User: How can a small protein cover exposed hydrophobic side chains while also accommodating the charged ones beside them? That is the problem at this site on an mRNA interferase from Microbacteriaceae.

Target sequence: MISRGDICWADLGPVIDHAPAKRRPVVVVQSDIFTHTSIGTIVVVAMSSKLGRARLRGTVFVPKSISGLERDSMVVPTEIITVDRSRMGQPVGRLPRPLLDELDAGLRLVLNL

Starting minibinder, 72 residues: QFDYLVRVPTPPDENGLYKLYMVFVKDKEAKEKLKKLIKETGDVEKAAKQFKSSGNPFKMYVSEGPKEQFMN

This is the structural model for those sequences.
């Protein structure tokens, strides 16, 4: 079951005539009351191993030892993406609550909420 | 659970790499106690050892990288 704060792989690339899809790690930010229904989409925030992204306000540093990914990453709250559920993998990790709280603050900043 | 975080960046080593210690603790009191121990010892690993010896659970993670990785 996919829940808010989960780290998943998502297939985000355009599908072009047998071209391989581009997989990226994402953090689920959609509320569980939506995700735990038959809704066909999940709202997520992209992660990037490009650590220069730390200059963008609201980004969250997630060491690989916490995420379980191969590389240290940033969660980039300006990269909000709606993903078809069929393009989402099962959870491979989860943000600890303090980091999810930082992401929430980043999202509020980005969205002026 | 471990809902509180103490971040401790350290000066670079001989290779120019910075370390960031991320120490997750259970509550606000534990967070303040650990921060005080870090200040008193000047050494996050030594402080964490004393913190553990006093019966305080925690999870500690260490990342290495250039300075830019840890600045926001």
């Amino acid at each position: 079951m996919i829940s808010r704060g989960d780290i998943c792989w998502a297939d985000l690339g355009p599908v072009i005539d047998h071209a391989p899809a581009k997989r990226r790690p994402v953090v689920v930010v959609q509320s569980d009351i939506f995700t735990h229904t038959s809704i066909g989409t999940i709202v997520v925030v992209a992660m990037s191993s490009k650590l220069g992204r730390a200059r963008l306000r609201g980004t969250v540093f997630v060491p690989k030892s916490i995420s379980g990914l191969e590389r240290d990453s940033m969660v980039v709250p300006t990269e909000i993406i709606t993903v078809d559920r069929s393009r989402m993998g099962q959870p491979v990790g989860r943000l600890p609550r303090p980091l999810l709280d930082e992401l929430d603050a980043g999202l509020r900043l980005v969205l002026n909420l | 659970q471990f809902d509180y975080l103490v971040r401790v960046p350290t000066p670079p080593d001989e290779n120019g790499l910075y370390k960031l210690y991320m120490v997750f603790v259970k509550d606000k009191e534990a967070k303040e106690k650990l921060k005080k121990l870090i200040k008193e010892t000047g050494d996050v690993e030594k402080a964490a050892k004393q913190f553990k010896s006093s019966g305080n659970p925690f999870k500690m993670y260490v990342s290495e990288g250039p300075k830019e990785q840890f600045m926001n």

Model: The starting design lays three strands against the site. Binder L5, M22, F24 and Y61 cover a surface formed by target P63, S65, I66, P96, P98 and L99, while binder L20, S63, Q69 and F70 gather around target F61. Salt bridges join binder D3 to target R97 and binder R7 to target E102. All structures and shifts in binding here come from computation, not measurement.

User: Is a variant with P9L and Q69F worth pursuing for binding?

Model: Not for binding, which is predicted to stay about the same. In the binder's terminal loop, F69 keeps glutamine's contacts with target L51 and F61 but touches target D72 without hydrogen bonding to it. A new hydrogen bond from the binder's F70 backbone to target R55 may compensate. Position 9, in the first strand, makes no stable contact either way. The starting design stays.

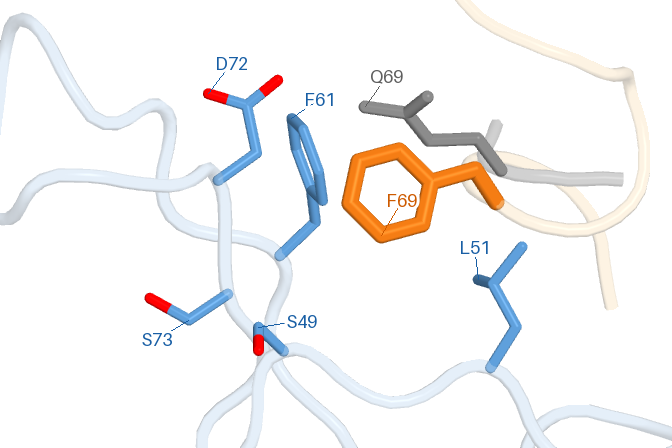
Q69F near target L51, F61 and D72, with the old side chain gray, the new one orange and target residues blue. Only one of the repeated predictions is pictured each time, with dashes for its possible hydrogen bonds; the discussion ignores those that don't recur across predictions.

User: In what direction, if any, would D3Y with Y61R move binding?

Model: Sharply downward, in the prediction. The changes remove the first-strand acid that pairs with target R97 and the third-strand ring that lies against target S65 and I66. Either loss could matter, and the variant cannot be placed reliably enough to describe new contacts.

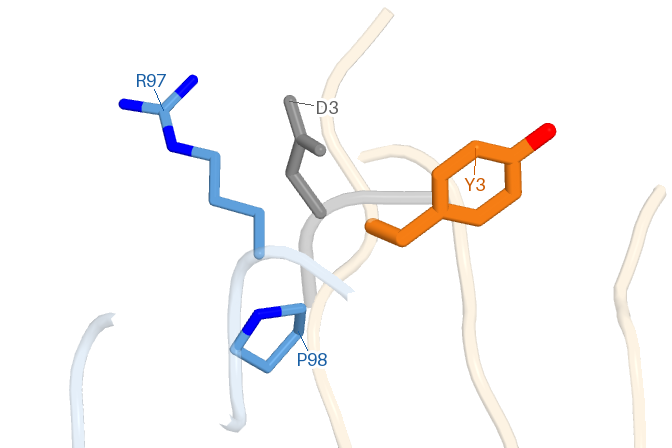
D3Y beside target R97 and P98, with the variant laid onto the earlier design's pose.

User: In the computational model, do R7V and Q69L tighten or loosen the complex?

Model: They loosen it. Valine in the first strand cannot replace arginine's salt bridge to target E102. Binder L69 still touches target L51 and F61 but gives up the hydrogen bond to target D72. Since the Q69F variant tolerates losing that bond, R7V is the likelier cause.

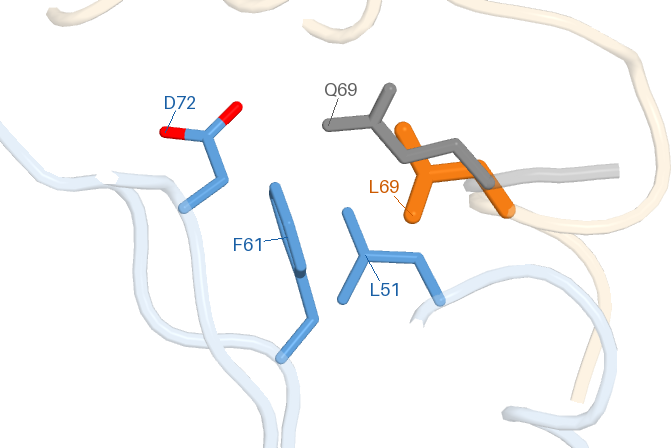
Q69L with target L51, F61 and D72.

User: Is K36A worth pursuing?

Model: Not for binding; the prediction is essentially unchanged. Neither lysine nor alanine at this position in the binder's first helix engages the target, and the change is not kept.

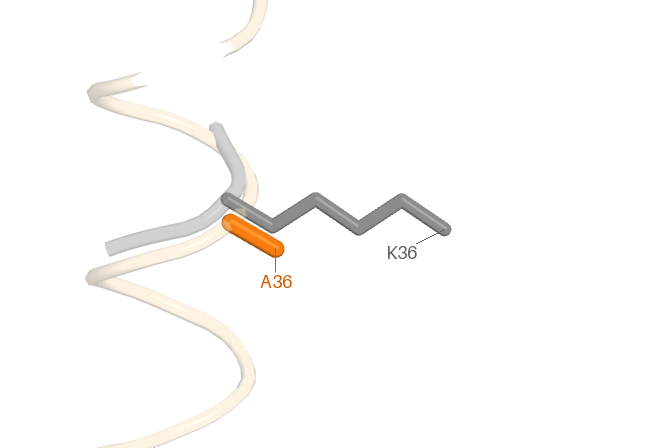
K36A, with no target residue close enough to draw.

User: Which way, if any, would R7V with M71H move binding?

Model: Downward, by the calculation, with no dependable placement for the variant. Binder M71, in the terminal loop, only grazes target A54 beforehand. Losing the charge that pairs with target E102 is again a plausible cause, though the histidine may contribute.

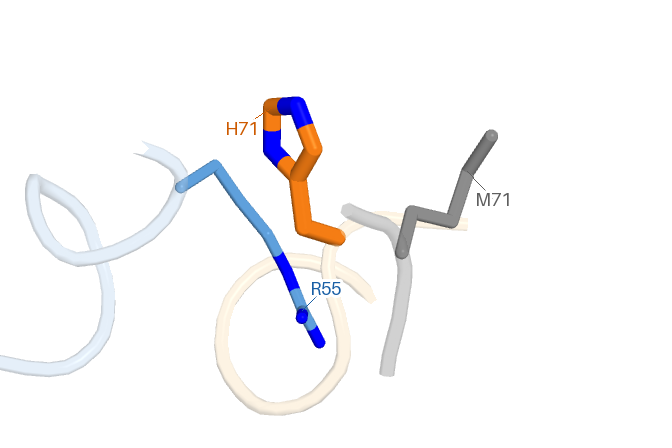
M71H near target R55.

User: Do D3E and F70L tighten or loosen the modelled complex?

Model: They loosen it, and the binder sits differently. Its E3 pairs with target R57, whereas D3 pairs with target R97, and loop position 70 trades target F61 for target L51. Keeping an acid and a hydrophobic residue apparently does not preserve the fit when their shapes change.

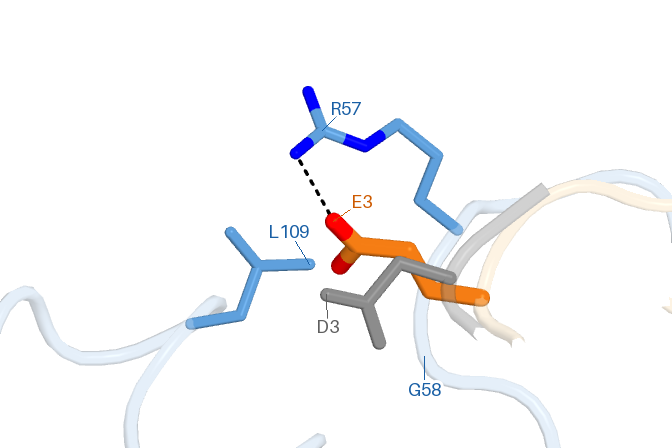
D3E near target R57, G58 and L109, with the old binder laid onto the new pose.

User: Is the G65V variant worth pursuing for binding?

Model: Yes, it is predicted to bind better. Glycine in the third strand offers no side chain, whereas valine reaches target F61, probably burying more of that ring. Valine also suits a strand, and binder E68 now rests against target R55. This becomes the best design so far, and the base for further changes.

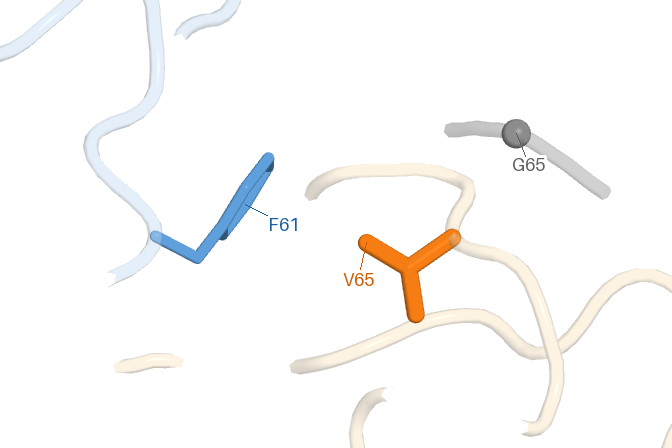
G65V beside target F61.

User: In what direction, if any, would M22Q move binding from there?

Model: Downward, in the model. Methionine in the second strand lies against target P63 and L99, which glutamine only brushes. A polar amide seems ill suited to this greasy surface. Binder Q69 gains a hydrogen bond to the backbone of target L51 but leaves target F61, and binder E68 loses its salt bridge to target R55.

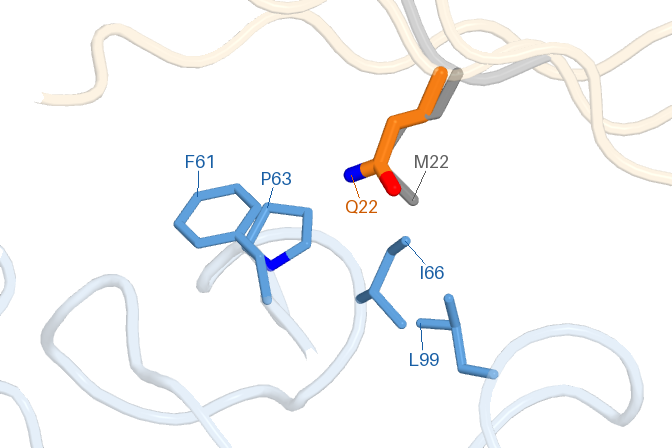
M22Q among target F61, P63, I66 and L99.

User: Does Y61W tighten or loosen the computed complex?

Model: It loosens it greatly. Binder Y61 fits against target S65 and I66, while the tryptophan variant has no trustworthy bound arrangement. As this change comes alone, being aromatic is evidently not enough here; tyrosine's smaller ring or its hydroxyl may matter.

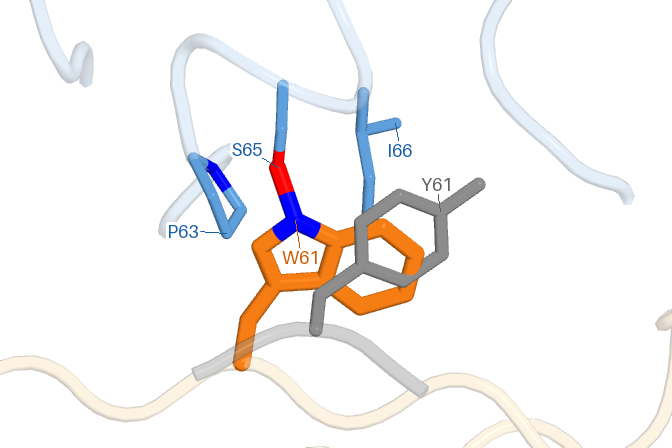
Y61W with target P63, S65 and I66.

User: Is L5F with R7Y worth pursuing?

Model: No, predicted binding is far worse. Two rings replace the first-strand leucine on target P98 and the arginine paired with target E102. Added bulk and lost charge could both hurt, but the variant's position is too uncertain to tell.

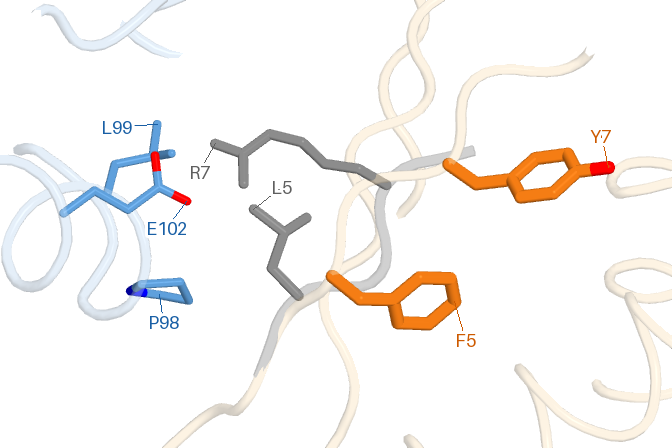
L5F and R7Y near target P98, L99 and E102, with the variant laid onto the earlier design's pose.

User: Where would L20I with S63M take binding?

Model: Far downward, by the prediction. Binder I20, in the second strand, still touches target F61. In the third strand, M63 keeps serine's contact with that ring and adds target L51, P63 and D72. However, binder Q69 leaves target F61, binder F24 shifts from target P96 to L99, and the salt bridge to target R55 goes. The longer side chain may disturb the surrounding fit, though neither change is isolated.

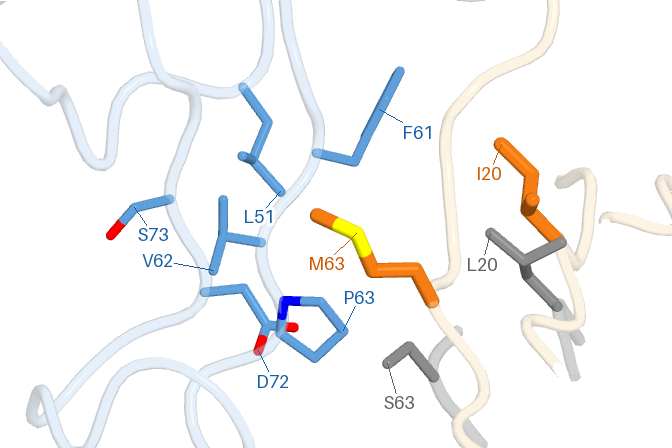
S63M and L20I with target L51, F61, P63 and D72.

User: In the model, do F24Y and Q69M tighten or loosen the complex?

Model: They loosen it severely, leaving no reliable picture of the new contacts. Beforehand, binder F24 in the second strand nestles among target I66, P96 and P98, and binder Q69 touches target F61. Burying a hydroxyl among nonpolar groups could be costly, but the methionine cannot be excluded.

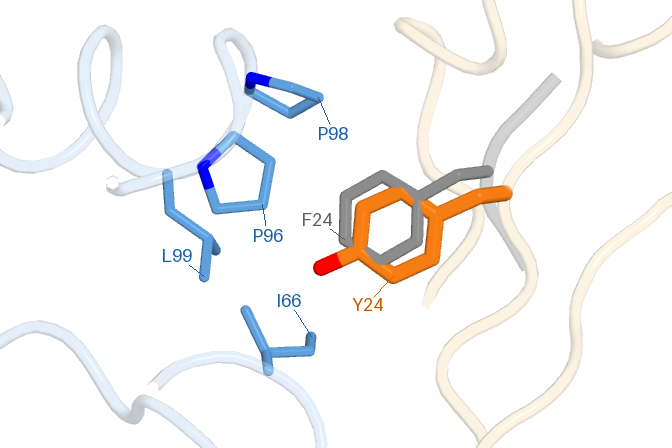
F24Y among target I66, P96, P98 and L99.

User: Is the variant with R7L and S63E worth pursuing?

Model: No, it is expected to bind far worse, and its placement is unresolved. Leucine cannot form arginine's salt bridge with target E102, and glutamate puts a charge where a small serine meets target F61. Both are plausible penalties.

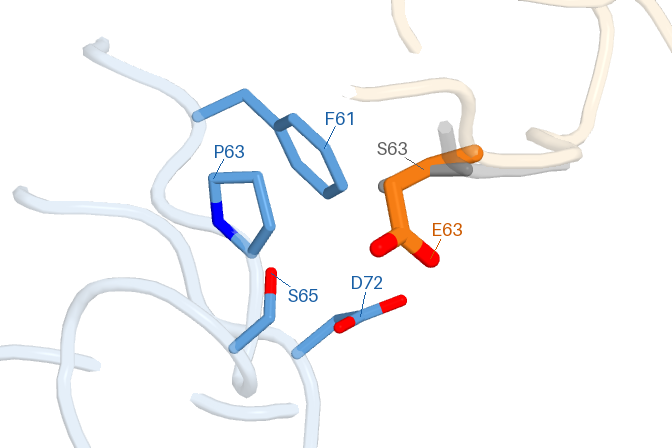
S63E near target F61, P63, S65 and D72.

User: In what direction, if any, would V65T with N72Y move binding?

Model: Downward, as computed. Threonine swaps one of valine's methyl groups for a hydroxyl and scarcely reaches target F61, suggesting that this contact needs nonpolar surface. At the binder's tail, N72 grazes target A54, while Y72 finds no lasting partner. Binder Q69 also moves from target F61 to L51, and the salt bridge to target R55 disappears.

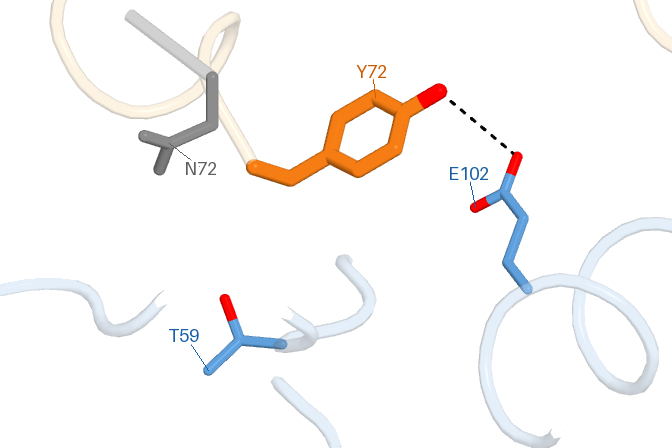
N72Y with target T59 and E102, with the old binder laid onto the new pose.

User: Does L5I tighten or loosen the modelled complex?

Model: It loosens it. Both side chains touch target P98, and binder M22 even gains contact with target F61, so the contacts do not explain the result.

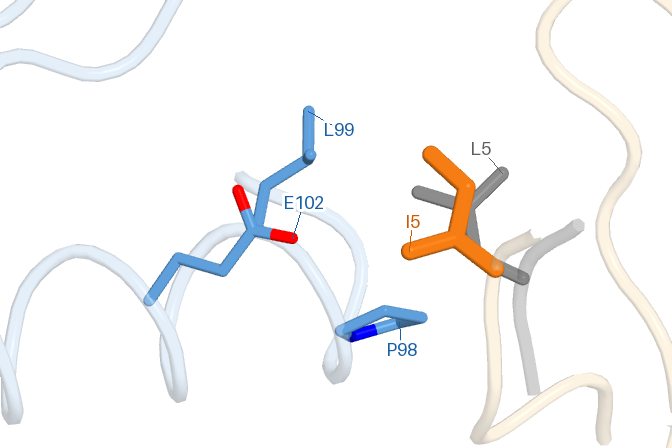
L5I beside target P98, L99 and E102.

User: Is M22D with Q69R worth pursuing?

Model: No, the prediction is weaker binding. Binder D22 touches target I66 in place of methionine's partners, target P63 and L99, while R69 keeps glutamine's contact with target F61. Binder R7 exchanges its salt bridge for a hydrogen bond to the backbone of target F61. As with M22Q, a polar group probably covers this surface poorly.

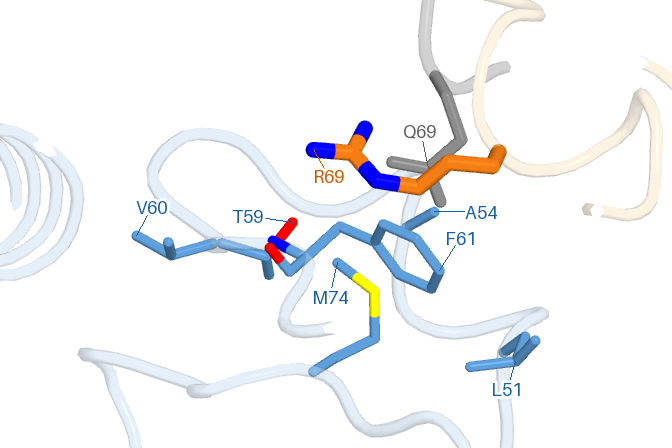
Q69R near target L51, A54, F61 and M74.

User: Which way, if any, would F2Y with Q69I move binding?

Model: Upward, in the prediction. Binder I69 keeps the contact with target F61 and adds target M74, and binder M22 also reaches target F61. Position 2, in the opening loop, only skims target P98 with either ring. Hydrophobic packing by isoleucine is the likelier explanation, though the changes are not separated. Both join G65V in the best design so far.

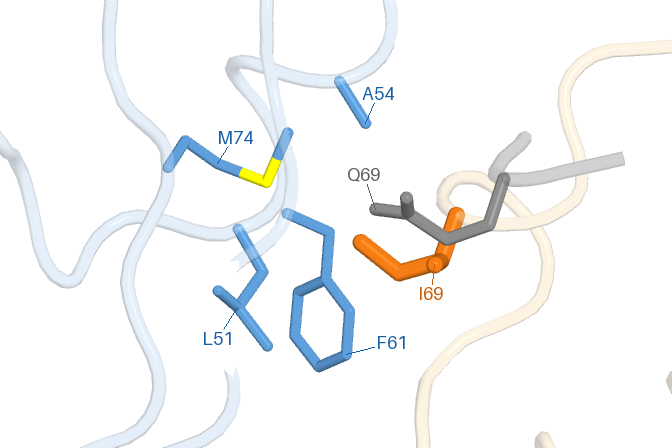
Q69I with target L51, A54, F61 and M74.

User: Does adding P9L alone tighten or loosen that complex?

Model: Neither; the modelled complex holds about as well as before. Position 9 again has no steady partner as proline or leucine. Binder N72 settles against target A54, while binder M22 leaves target F61. Proline is kept.

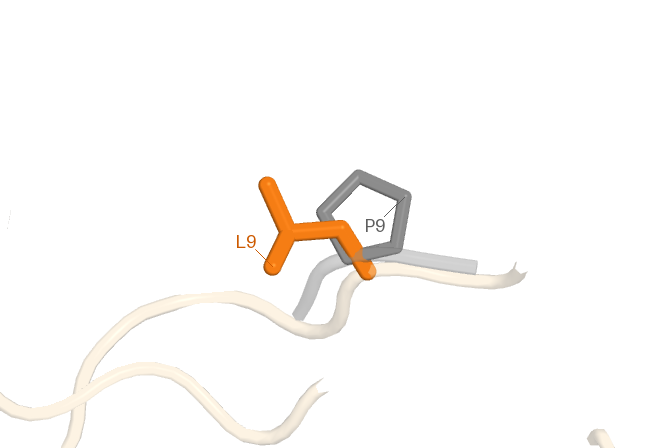
P9L, with no target residue near enough to show.

User: Is Y4E with E29A worth pursuing for binding?

Model: Yes, it is predicted to bind better, though the contacts offer no clear reason. Position 4, in the first strand, only brushes target P98 before and after, and position 29, in the first helix, has no stable contact. Binder F24 gains target L99, while binder D3 stops packing against target R97. Both changes are kept.

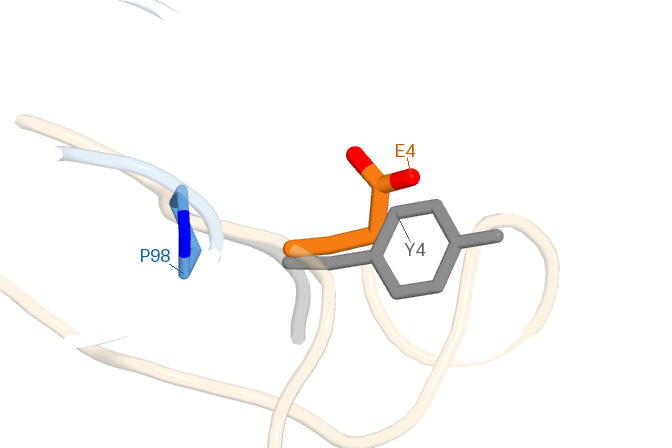
Y4E beside target P98.

User: Which design comes out best overall?

Model: The one carrying F2Y, Y4E, E29A, G65V and Q69I. It is predicted to bind far better than the start, with a confidently modelled interface.

Final sequence: QYDELVRVPTPPDENGLYKLYMVFVKDKAAKEKLKKLIKETGDVEKAAKQFKSSGNPFKMYVSEVPKEIFMN

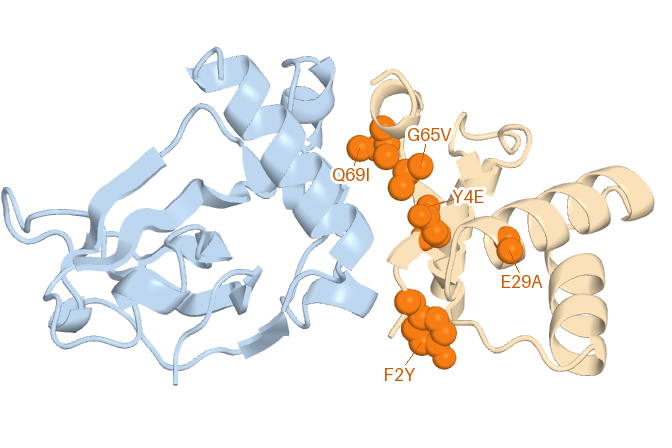
The whole final complex, with the target pale blue, the binder pale orange and side chains that differ from the start as orange spheres.

User: What does this target want from a binder?

Model: The predictions favor close, largely nonpolar cover around target F61, supplied by binder L20, M22, V65 and I69 alongside a small S63. Valine at 65 has the clearest support, since it improves predicted binding on its own. Across target S65, I66, P96, P98 and L99, they favor keeping binder L5, M22, F24 and Y61. Shape appears to matter as well as hydrophobicity, because even L5I and Y61W each weaken modelled binding.

Beside these patches, the favored design pairs opposite charges: binder R7 with target E102, and binder E68 with target R55. Every variant replacing R7 fares worse, although each carries a second change.

The predictions argue against polar side chains at binder position 22. More tentatively, since these changes come only in pairs, they also argue against an added hydroxyl at 24 or 65 and a long or charged side chain at 63.